# Fitting an antibody to a NO VEIN domain protein

A phenylalanine stands on a β-strand among valines and tyrosines, with acidic and basic loops nearby. This site belongs to the target, a Protein NO VEIN C-terminal domain-containing protein from Streptomyces.

Target sequence: MHRLAGAQPGDDRLGYDFLIHDGDATYLYEVKASIGNSGEFDLGASEVRRASHLKLDETYFIVYVSHVFDRSRRAITVLPNPFAEPELAGYQLISTQMRLRFNLD

Starting antibody Fv: VH: EVQLVQSGAEVKKPGSSVKVSCKASGGSFRTSLFSWVRQAPGQGLEWMGVIFPLFDVIDYAQKFQGRVTITADESTSTAYMELSSLRSEDTAVYYCARGDFFIHLFALAYWGQGTLVTVSS VL: NFMLTQPHSVSESPGKTVTISCTRSSGSIWKVLLQWYQQRPGSAPTTVIYRGSKRPSGVPDRFSGSIDSSSNSASLTISGLKTEDEADYYCQSADRKRLYLVFGGGTKLTVL

Predicted structure:
């Protein structure tokens, strides 16, 4: 228990919700909750940065929690890192977002 | 150290129910997956279901759906399995087993001593 | 959903190496969801490999786990075989969409 770490208050830039050490291995978990069971979720910039830039001993997982407001249907799906082994989940990219900055000096 | 201590052996008649308890000590109760696994005499391991307190998720093997109820009580650190409408083929040793989700994912790292349930007329 | 198939029995001499296979019937095997348990007669199972290749504290390093993607199978390898390794061995995995667990049928290891 003392080895668990989640996202810190006011520091969403970690890019994960939970971190655990197990011997020399480090596991990072990002939890994505859904009202339904569409199998769709978003990754923010910090999650993309973290999941695409792992150390050799780090592994990044998505934990998808479906039906979060319906105890009778609620389920958990553990998914691979989309930037390492995307084929294990058959990931499809269905949308992206852009952040733009302008300067009119 | 993590320990799981189960309730004692039971002899039941067909058509009745049994409820087996599993007292957990050590580790984190909320982040643990608690599974129930049974083993009939001379047979292999058969998974029955799981409860995950952190996300309040319960899942049952289809074979037992409608007959099994798995619960957990964090205040007493105890998991329970109740099997109803017992038949002679339900005679088995029933194990509770546990793993910390964030360390072990779905691995059952710790096992209780087992509870023999005998169903006979 | 899927089955895990193991040989019914394997045997080998002390000091040698044995490999026990575990083949998944459908869906790609995923190492991090693959476990191995040892069960001696009259005892509860104990974990010897979790997450494909990790050993719990107290399990000797002569126990190792591996995955072969081409055959969609996992293997438990026990080197330097000892008489105390004689036991039943079960592989276990999970459905990728849920918390549903599946055990293999078990393999009886005899050390001659």
């Amino acid at each position: 228990m003392h080895r668990l770490a989640g996202a810190q208050p006011g520091d969403d830039r970690l890019g994960y919700d939970f971190l655990i050490h197990d011997g020399d291995a480090t596991y990072l978990y990002e939890v994505k909750a859904s009202i339904g069971n569409s199998g769709e979720f978003d990754l923010g910039a910090s999650e993309v940065r973290r999941a695409s830039h792992l150390k050799l001993d780090e592994t990044y997982f998505i934990v998808y929690v479906s039906h979060v407001f319906d105890r009778s249907r609620r389920a958990i799906t553990v998914l691979p890192n989309p930037f390492a082994e995307p084929e294990l989940a058959g990931y499809q990219l269905i949308s992206t977002q852009m952040r733009l900055r302008f300067n009119l000096d | 150290e993590v320990q799981l201590v189960q309730s004692g052996a039971e002899v039941k008649k067909p058509g009745s129910s049994v409820k087996v308890s599993c007292k957990a000590s050590g580790g984190s109760f909320r982040t643990s997956l608690f599974s129930w696994v049974r083993q009939a005499p001379g047979q292999g391991l058969e998974w029955m279901g799981v409860i995950f307190p952190l996300f309040d998720v319960i899942d049952y093997a289809q074979k037992f759906q409608g007959r099994v109820t798995i619960t957990a009580d964090e205040s007493t650190s105890t998991a329970y399995m109740e099997l109803s409408s017992l038949r002679s083929e339900d005679t088995a040793v029933y194990y509770c087993a546990r793993g910390d989700f964030f360390i072990h994912l779905f691995a059952l790292a710790y096992w209780g001593q087992g509870t023999l349930v005998t169903v006979s007329s | 959903n899927f089955m895990l198939t193991q040989p019914h029995s394997v045997s080998e001499s002390p000091g040698k190496t044995v490999t026990i296979s575990c083949t998944r019937s459908s869906g790609s095997i995923w190492k991090v969801l693959l476990q191995w348990y040892q069960q001696r007669p009259g005892s509860a199972p104990t974990t010897v490999i979790y997450r494909g290749s990790k050993r719990p504290s107290g399990v000797p390093d002569r126990f190792s786990g591996s995955i072969d993607s081409s055959s969609n199978s996992a293997s438990l390898t026990i080197s330097g075989l000892k008489t105390e390794d004689e036991a039943d061995y079960y592989c276990q995995s999970a459905d990728r969409k849920r918390l549903y667990l599946v055990f293999g049928g078990g393999t009886k290891l005899t050390v001659l």

Every structure and outcome here comes from computation, not measurement. HC and LC mark the antibody's heavy- and light-chain residues, numbered sequentially along each chain; unmarked residues are the target's. Each mutant is compared with the parent, the best design so far, which changes only where stated.

## The hydrophobic face around Phe61 and Ile76

Problem: True or false: LC W30Y/V32I, in CDR-L1, would favor binding.

Solution: False; it is predicted to disfavor binding strongly. In the parent, LC Trp30 lies against Phe61, Val78, Leu79, Pro80 and Leu88, while LC Val32 touches Phe61. The mutant cannot be placed reliably, and the pair does not reveal which mutation is responsible.

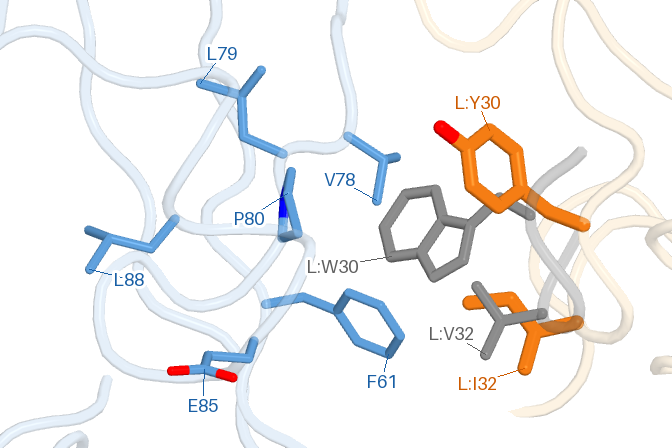
LC W30Y/V32I, with old side chains gray, new ones orange and target residues, including Phe61 and Pro80, blue. Here and below, any dashes link polar atoms that lie close in one sampled model; the text goes by what most predictions agree on, which may be fewer bonds.

Problem: What's the verdict on HC F55N/LC Y50I, in CDR-H2 and the framework?

Solution: Unfavorable, with much weaker predicted binding. HC Phe55 nestles against Val31, Val65 and Ile76, and LC Tyr50 hydrogen-bonds to Asp22. The mutant has no dependable pose. Asparagine probably suits that greasy patch poorly, and isoleucine's side chain cannot hydrogen-bond.

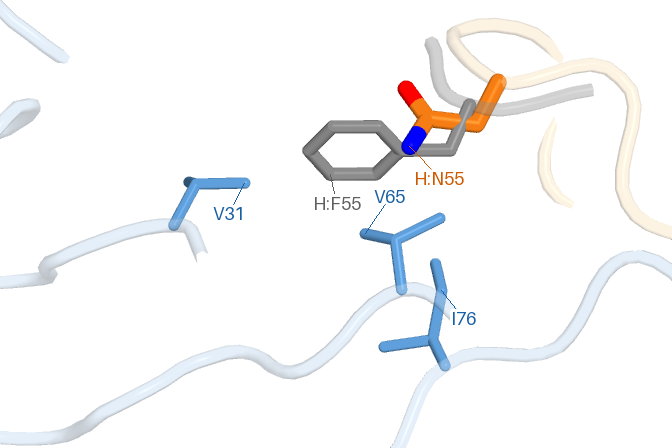
HC F55N beside target Val31, Val65 and Ile76.

Problem: Your budget covers only mutants expected to improve binding. Does LC W30F qualify?

Solution: It doesn't; predicted binding falls sharply. This mutation alone leaves the docking uncertain. Phenylalanine is still aromatic, so tryptophan's larger double ring may be needed to span the surface from Phe61 to Leu88.

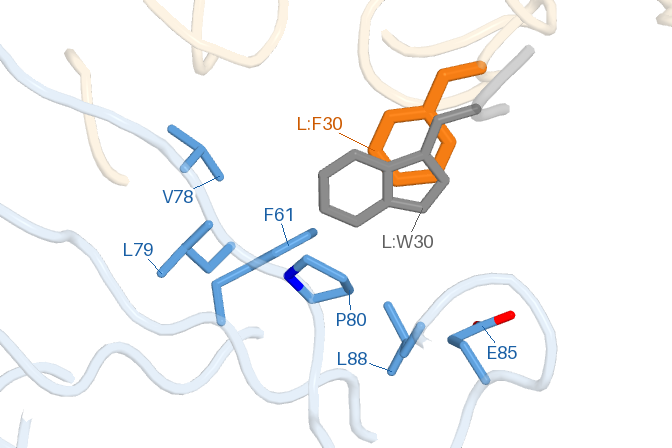
LC W30F among target Phe61, Val78, Pro80 and Leu88.

Problem: True or false: LC V32P would favor binding.

Solution: True, by prediction, and this mutant becomes the parent. Proline touches Phe61 as valine does, while HC Val57 leaves Ile76. These contacts do not explain the gain; proline may stiffen CDR-L1 in a useful shape.

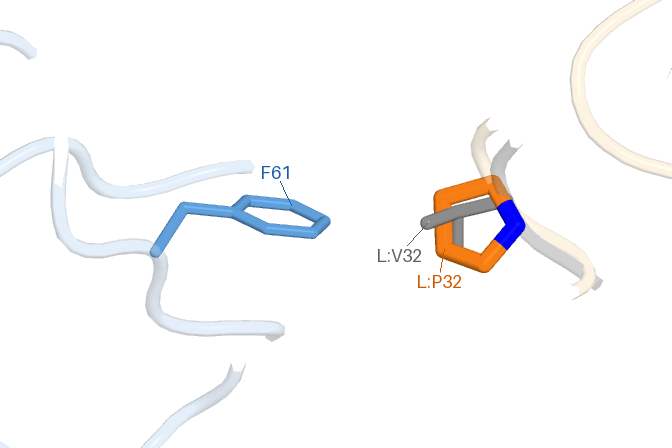
LC V32P next to target Phe61.

## The Asp22 loop and neighboring strands

Problem: What's the verdict on HC F52Y/LC K54L, in CDR-H2 and CDR-L2?

Solution: Unfavorable; modelled binding is far weaker. Either ring at HC 52 rests on Ile76. LC Lys54, however, forms a salt bridge with Asp22 and hydrogen-bonds to its backbone, whereas leucine merely grazes Tyr27. Losing that charge pair is a plausible cause, although the mutations are not separated and other packing shifts too.

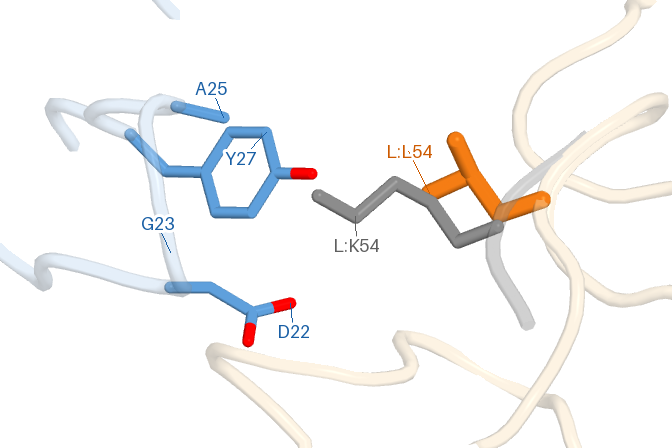
LC K54L near target Asp22 and Tyr27.

Problem: Only predicted improvements get funded. Does HC F102M, in CDR-H3, qualify?

Solution: It doesn't; computed binding goes down. Methionine keeps the packing with Phe18 and Tyr29 and the backbone hydrogen bond to Tyr29, and also reaches Leu4 and Ile20. Elsewhere, Ile76 loses HC Phe101 and LC Leu99 but regains HC Val57. A rigid ring may fit better than a flexible chain, even one touching more neighbors.

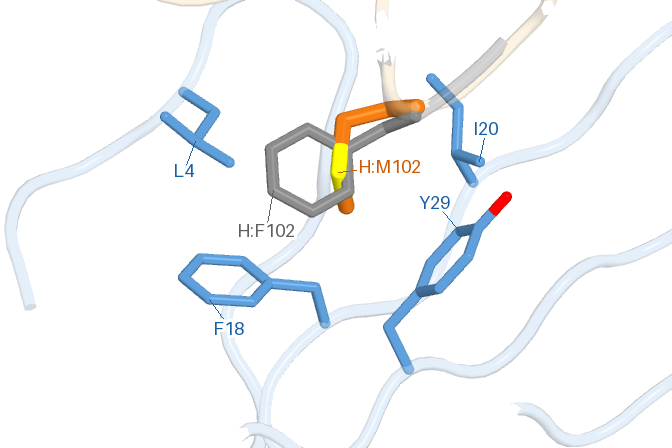
HC F102M with target Leu4, Phe18, Ile20 and Tyr29.

Problem: True or false: HC L105D/LC W30L would favor binding.

Solution: False; predicted binding is much worse. HC Leu105, in CDR-H3, covers Tyr29, Phe61 and Val78, sharing the latter two with LC Trp30. No convincing complex emerges for the mutant. Burying a charge and shrinking the tryptophan could each disrupt this hydrophobic cluster.

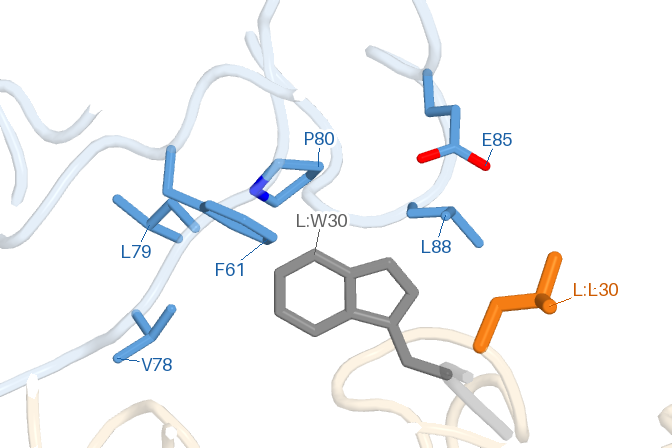
LC W30L, superimposed on the parent's pose, near target Phe61, Val78 and Leu88.

## The stretch from Arg71 to Val78 and adjacent strands

Problem: What's the verdict on HC I58Y/LC K97R, in CDR-H2 and CDR-L3?

Solution: Favorable: predicted binding improves, and both mutations join the parent. HC 58 still leans on Arg71, and LC 97 keeps its backbone hydrogen bond to Thr77. New backbone-to-backbone hydrogen bonds link LC Arg96 to Val78 and LC Arg98 to Ile76. Better pairing with this strand may explain the gain, but neither mutation can be credited alone.

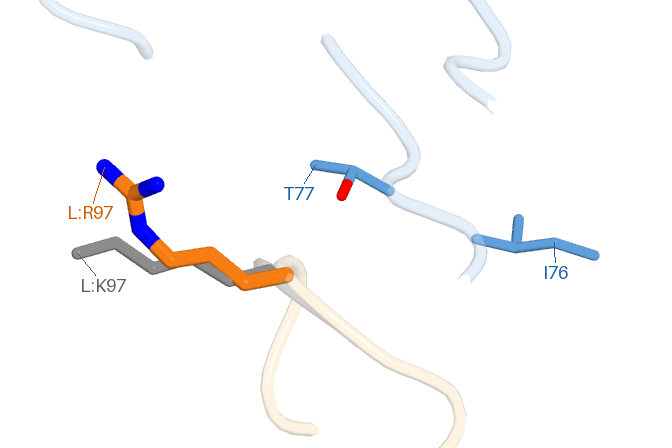
LC K97R alongside target Ile76 and Thr77.

Problem: Does HC D56W/F101Y, in CDR-H2 and CDR-H3, earn a place in an improvements-only budget?

Solution: It doesn't; expected binding drops steeply. HC Asp56 forms salt bridges with Arg71 and Arg74, plus a backbone hydrogen bond to Arg74; tryptophan retains only packing against Arg71. HC Tyr101 keeps Val63 but trades Val78 for Ile76. Lost charge pairing probably contributes, as may a hydroxyl in nonpolar surroundings.

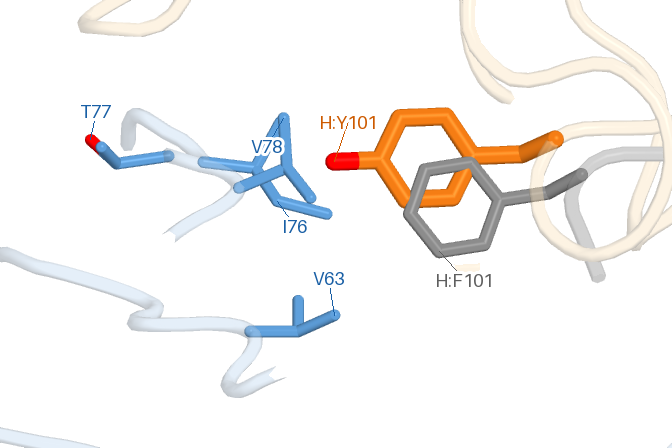
HC F101Y among target Val63, Ile76 and Val78.

Problem: True or false: HC F102L/LC R97I would favor binding.

Solution: False; it is predicted to disfavor binding. Leucine preserves the contacts with Phe18, Ile20 and Tyr29, and isoleucine the backbone bond to Thr77, so direct contacts explain little. Nearby, LC Arg96 loses its packing against Leu88 and LC Arg98 its backbone bond to Ile76, suggesting a looser CDR-L3.

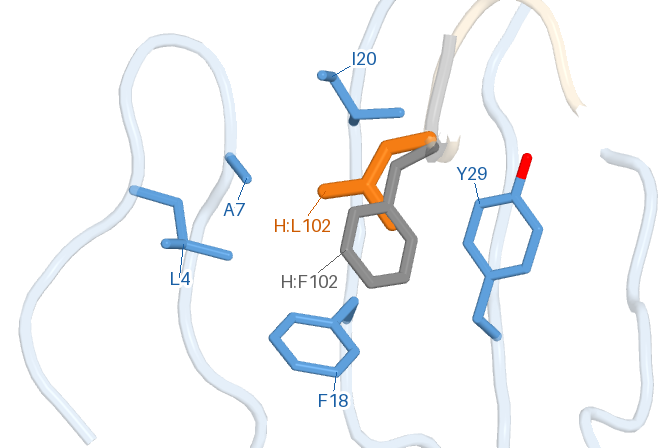
HC F102L facing target Phe18, Ile20 and Tyr29.

Problem: What's the verdict on HC Y58F/D100T?

Solution: Unfavorable, with weaker computed binding. Either ring at HC 58 meets Arg71, and HC 100, in CDR-H3, makes no lasting target contact before or after. The effect may be indirect: LC Lys54 loses its Asp22 salt bridge, and CDR-L3 its backbone bonds to Ile76 and Val78.

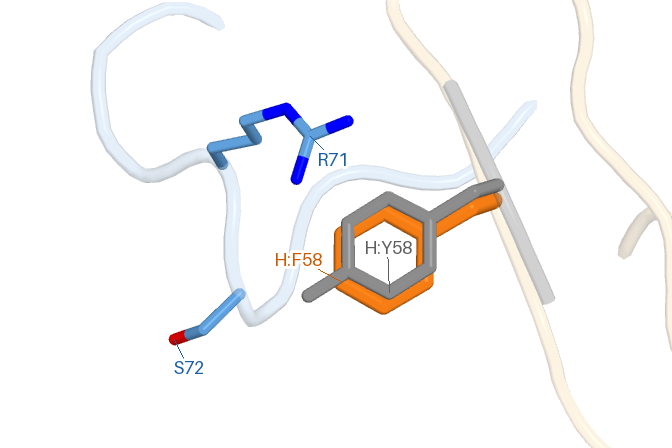
HC Y58F by target Arg71 and Ser72.

Problem: You can afford only predicted gains. Does HC D56K qualify?

Solution: It doesn't; modelled binding declines. Lysine still touches Arg71 and makes backbone hydrogen bonds with Arg71 and Arg74, but the salt bridges vanish. This single mutation suggests that these arginines prefer a negative partner.

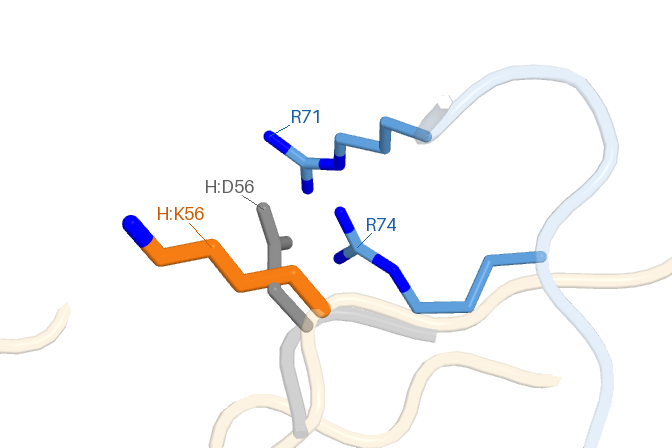
HC D56K opposite target Arg71 and Arg74.

Problem: True or false: HC D56Y/LC Y50N would favor binding.

Solution: False; binding is expected to weaken greatly. Tyrosine rests against Arg71 without aspartate's salt bridges or backbone bond to Arg74. The shorter LC Asn50 gives up the hydrogen bond to Asp22. Weakening both polar anchors at once may account for the size of the loss.

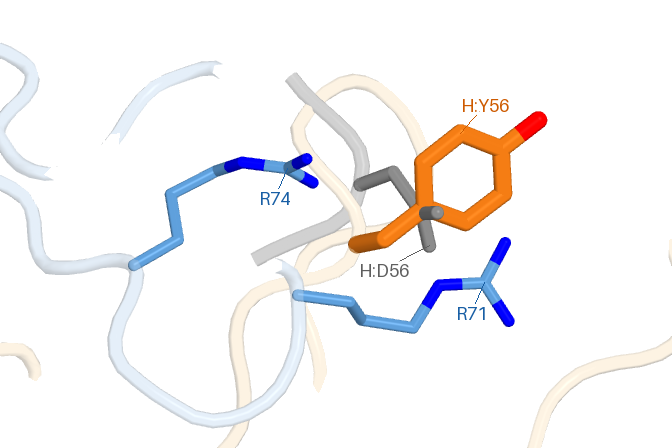
HC D56Y beside target Arg71 and Arg74.

## The margins at Asp22 and Leu88

Problem: What's the verdict on HC I103R/LC K54R, in CDR-H3 and CDR-L2?

Solution: Favorable: computed binding improves, and this mutant becomes the parent. HC Arg103 keeps isoleucine's packing against Ile20 and Asp22, adding an Asp22 salt bridge and a hydrogen bond to the His21 backbone. LC Arg54 retains lysine's Asp22 salt bridge, adds one with Asp24, and hydrogen-bonds to Tyr27 and the Asp22 backbone. Arginine's reach and multiple donors seem to suit this acidic loop, though each mutation's share is unknown.

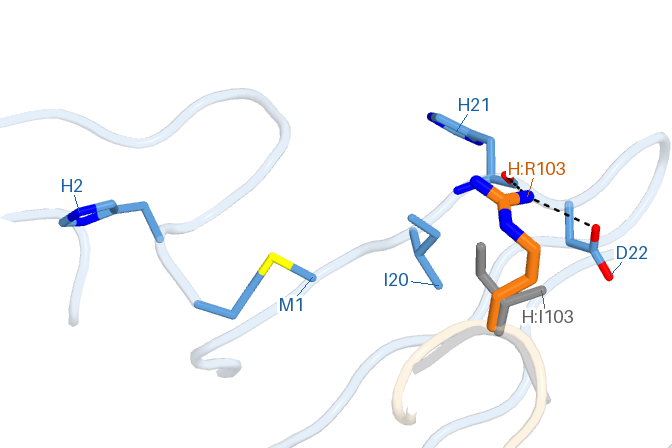
HC I103R with target Ile20, His21 and Asp22.

Problem: With money only for improvements, does LC R96M, in CDR-L3, qualify?

Solution: It doesn't; predicted binding is essentially flat. Both side chains lie against Leu88. Arginine's hydrogen bond to the Leu88 backbone disappears, while methionine's backbone bonds to that of Val78. The charge here appears dispensable.

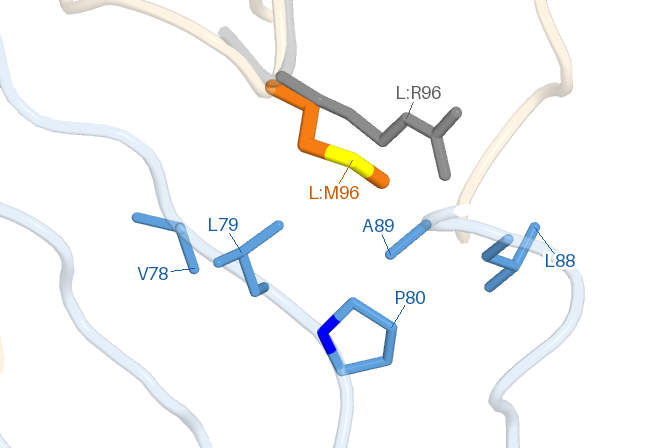
LC R96M near target Val78 and Leu88.

## The whole interface

The best design carries HC I58Y/I103R and LC V32P/K54R/K97R. It is predicted to bind far better than the starting antibody, with a confidently modelled interface.

Final sequence: VH: EVQLVQSGAEVKKPGSSVKVSCKASGGSFRTSLFSWVRQAPGQGLEWMGVIFPLFDVYDYAQKFQGRVTITADESTSTAYMELSSLRSEDTAVYYCARGDFFRHLFALAYWGQGTLVTVSS VL: NFMLTQPHSVSESPGKTVTISCTRSSGSIWKPLLQWYQQRPGSAPTTVIYRGSRRPSGVPDRFSGSIDSSSNSASLTISGLKTEDEADYYCQSADRRRLYLVFGGGTKLTVL

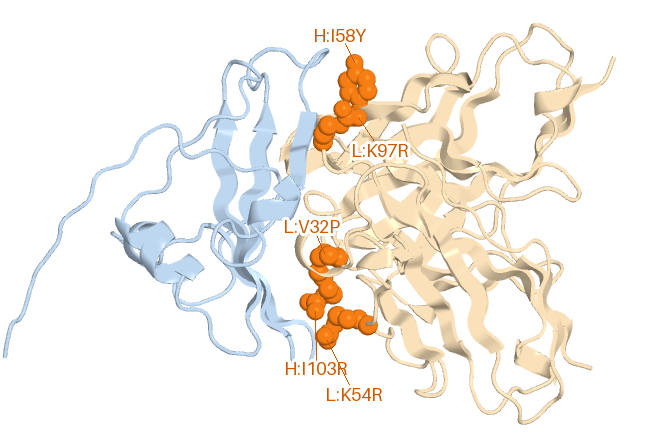
The final complex, with the target pale blue, the antibody pale orange and mutated side chains as orange spheres.

The predictions favor a hydrophobic center: LC Trp30 and HC Leu105 over Phe61 and Val78, LC Pro32 beside Phe61, HC Phe55 and HC Phe101 on the valines and Ile76, and HC Phe102 against Phe18 and Tyr29. Single mutations support tryptophan at LC 30, proline at LC 32 and phenylalanine at HC 102; the others rest on paired changes.

Around that center, they favor complementary charges, with HC Asp56 facing Arg71 and Arg74, and arginines at HC 103 and LC 54 joining LC Tyr50 at the acidic loop. The pairing of HC Tyr58 with LC Arg97 also fares well. They argue against shrinking LC Trp30, replacing the ring of HC Phe102, putting polar groups on the hydrophobic face, or removing the charge pairs at either loop.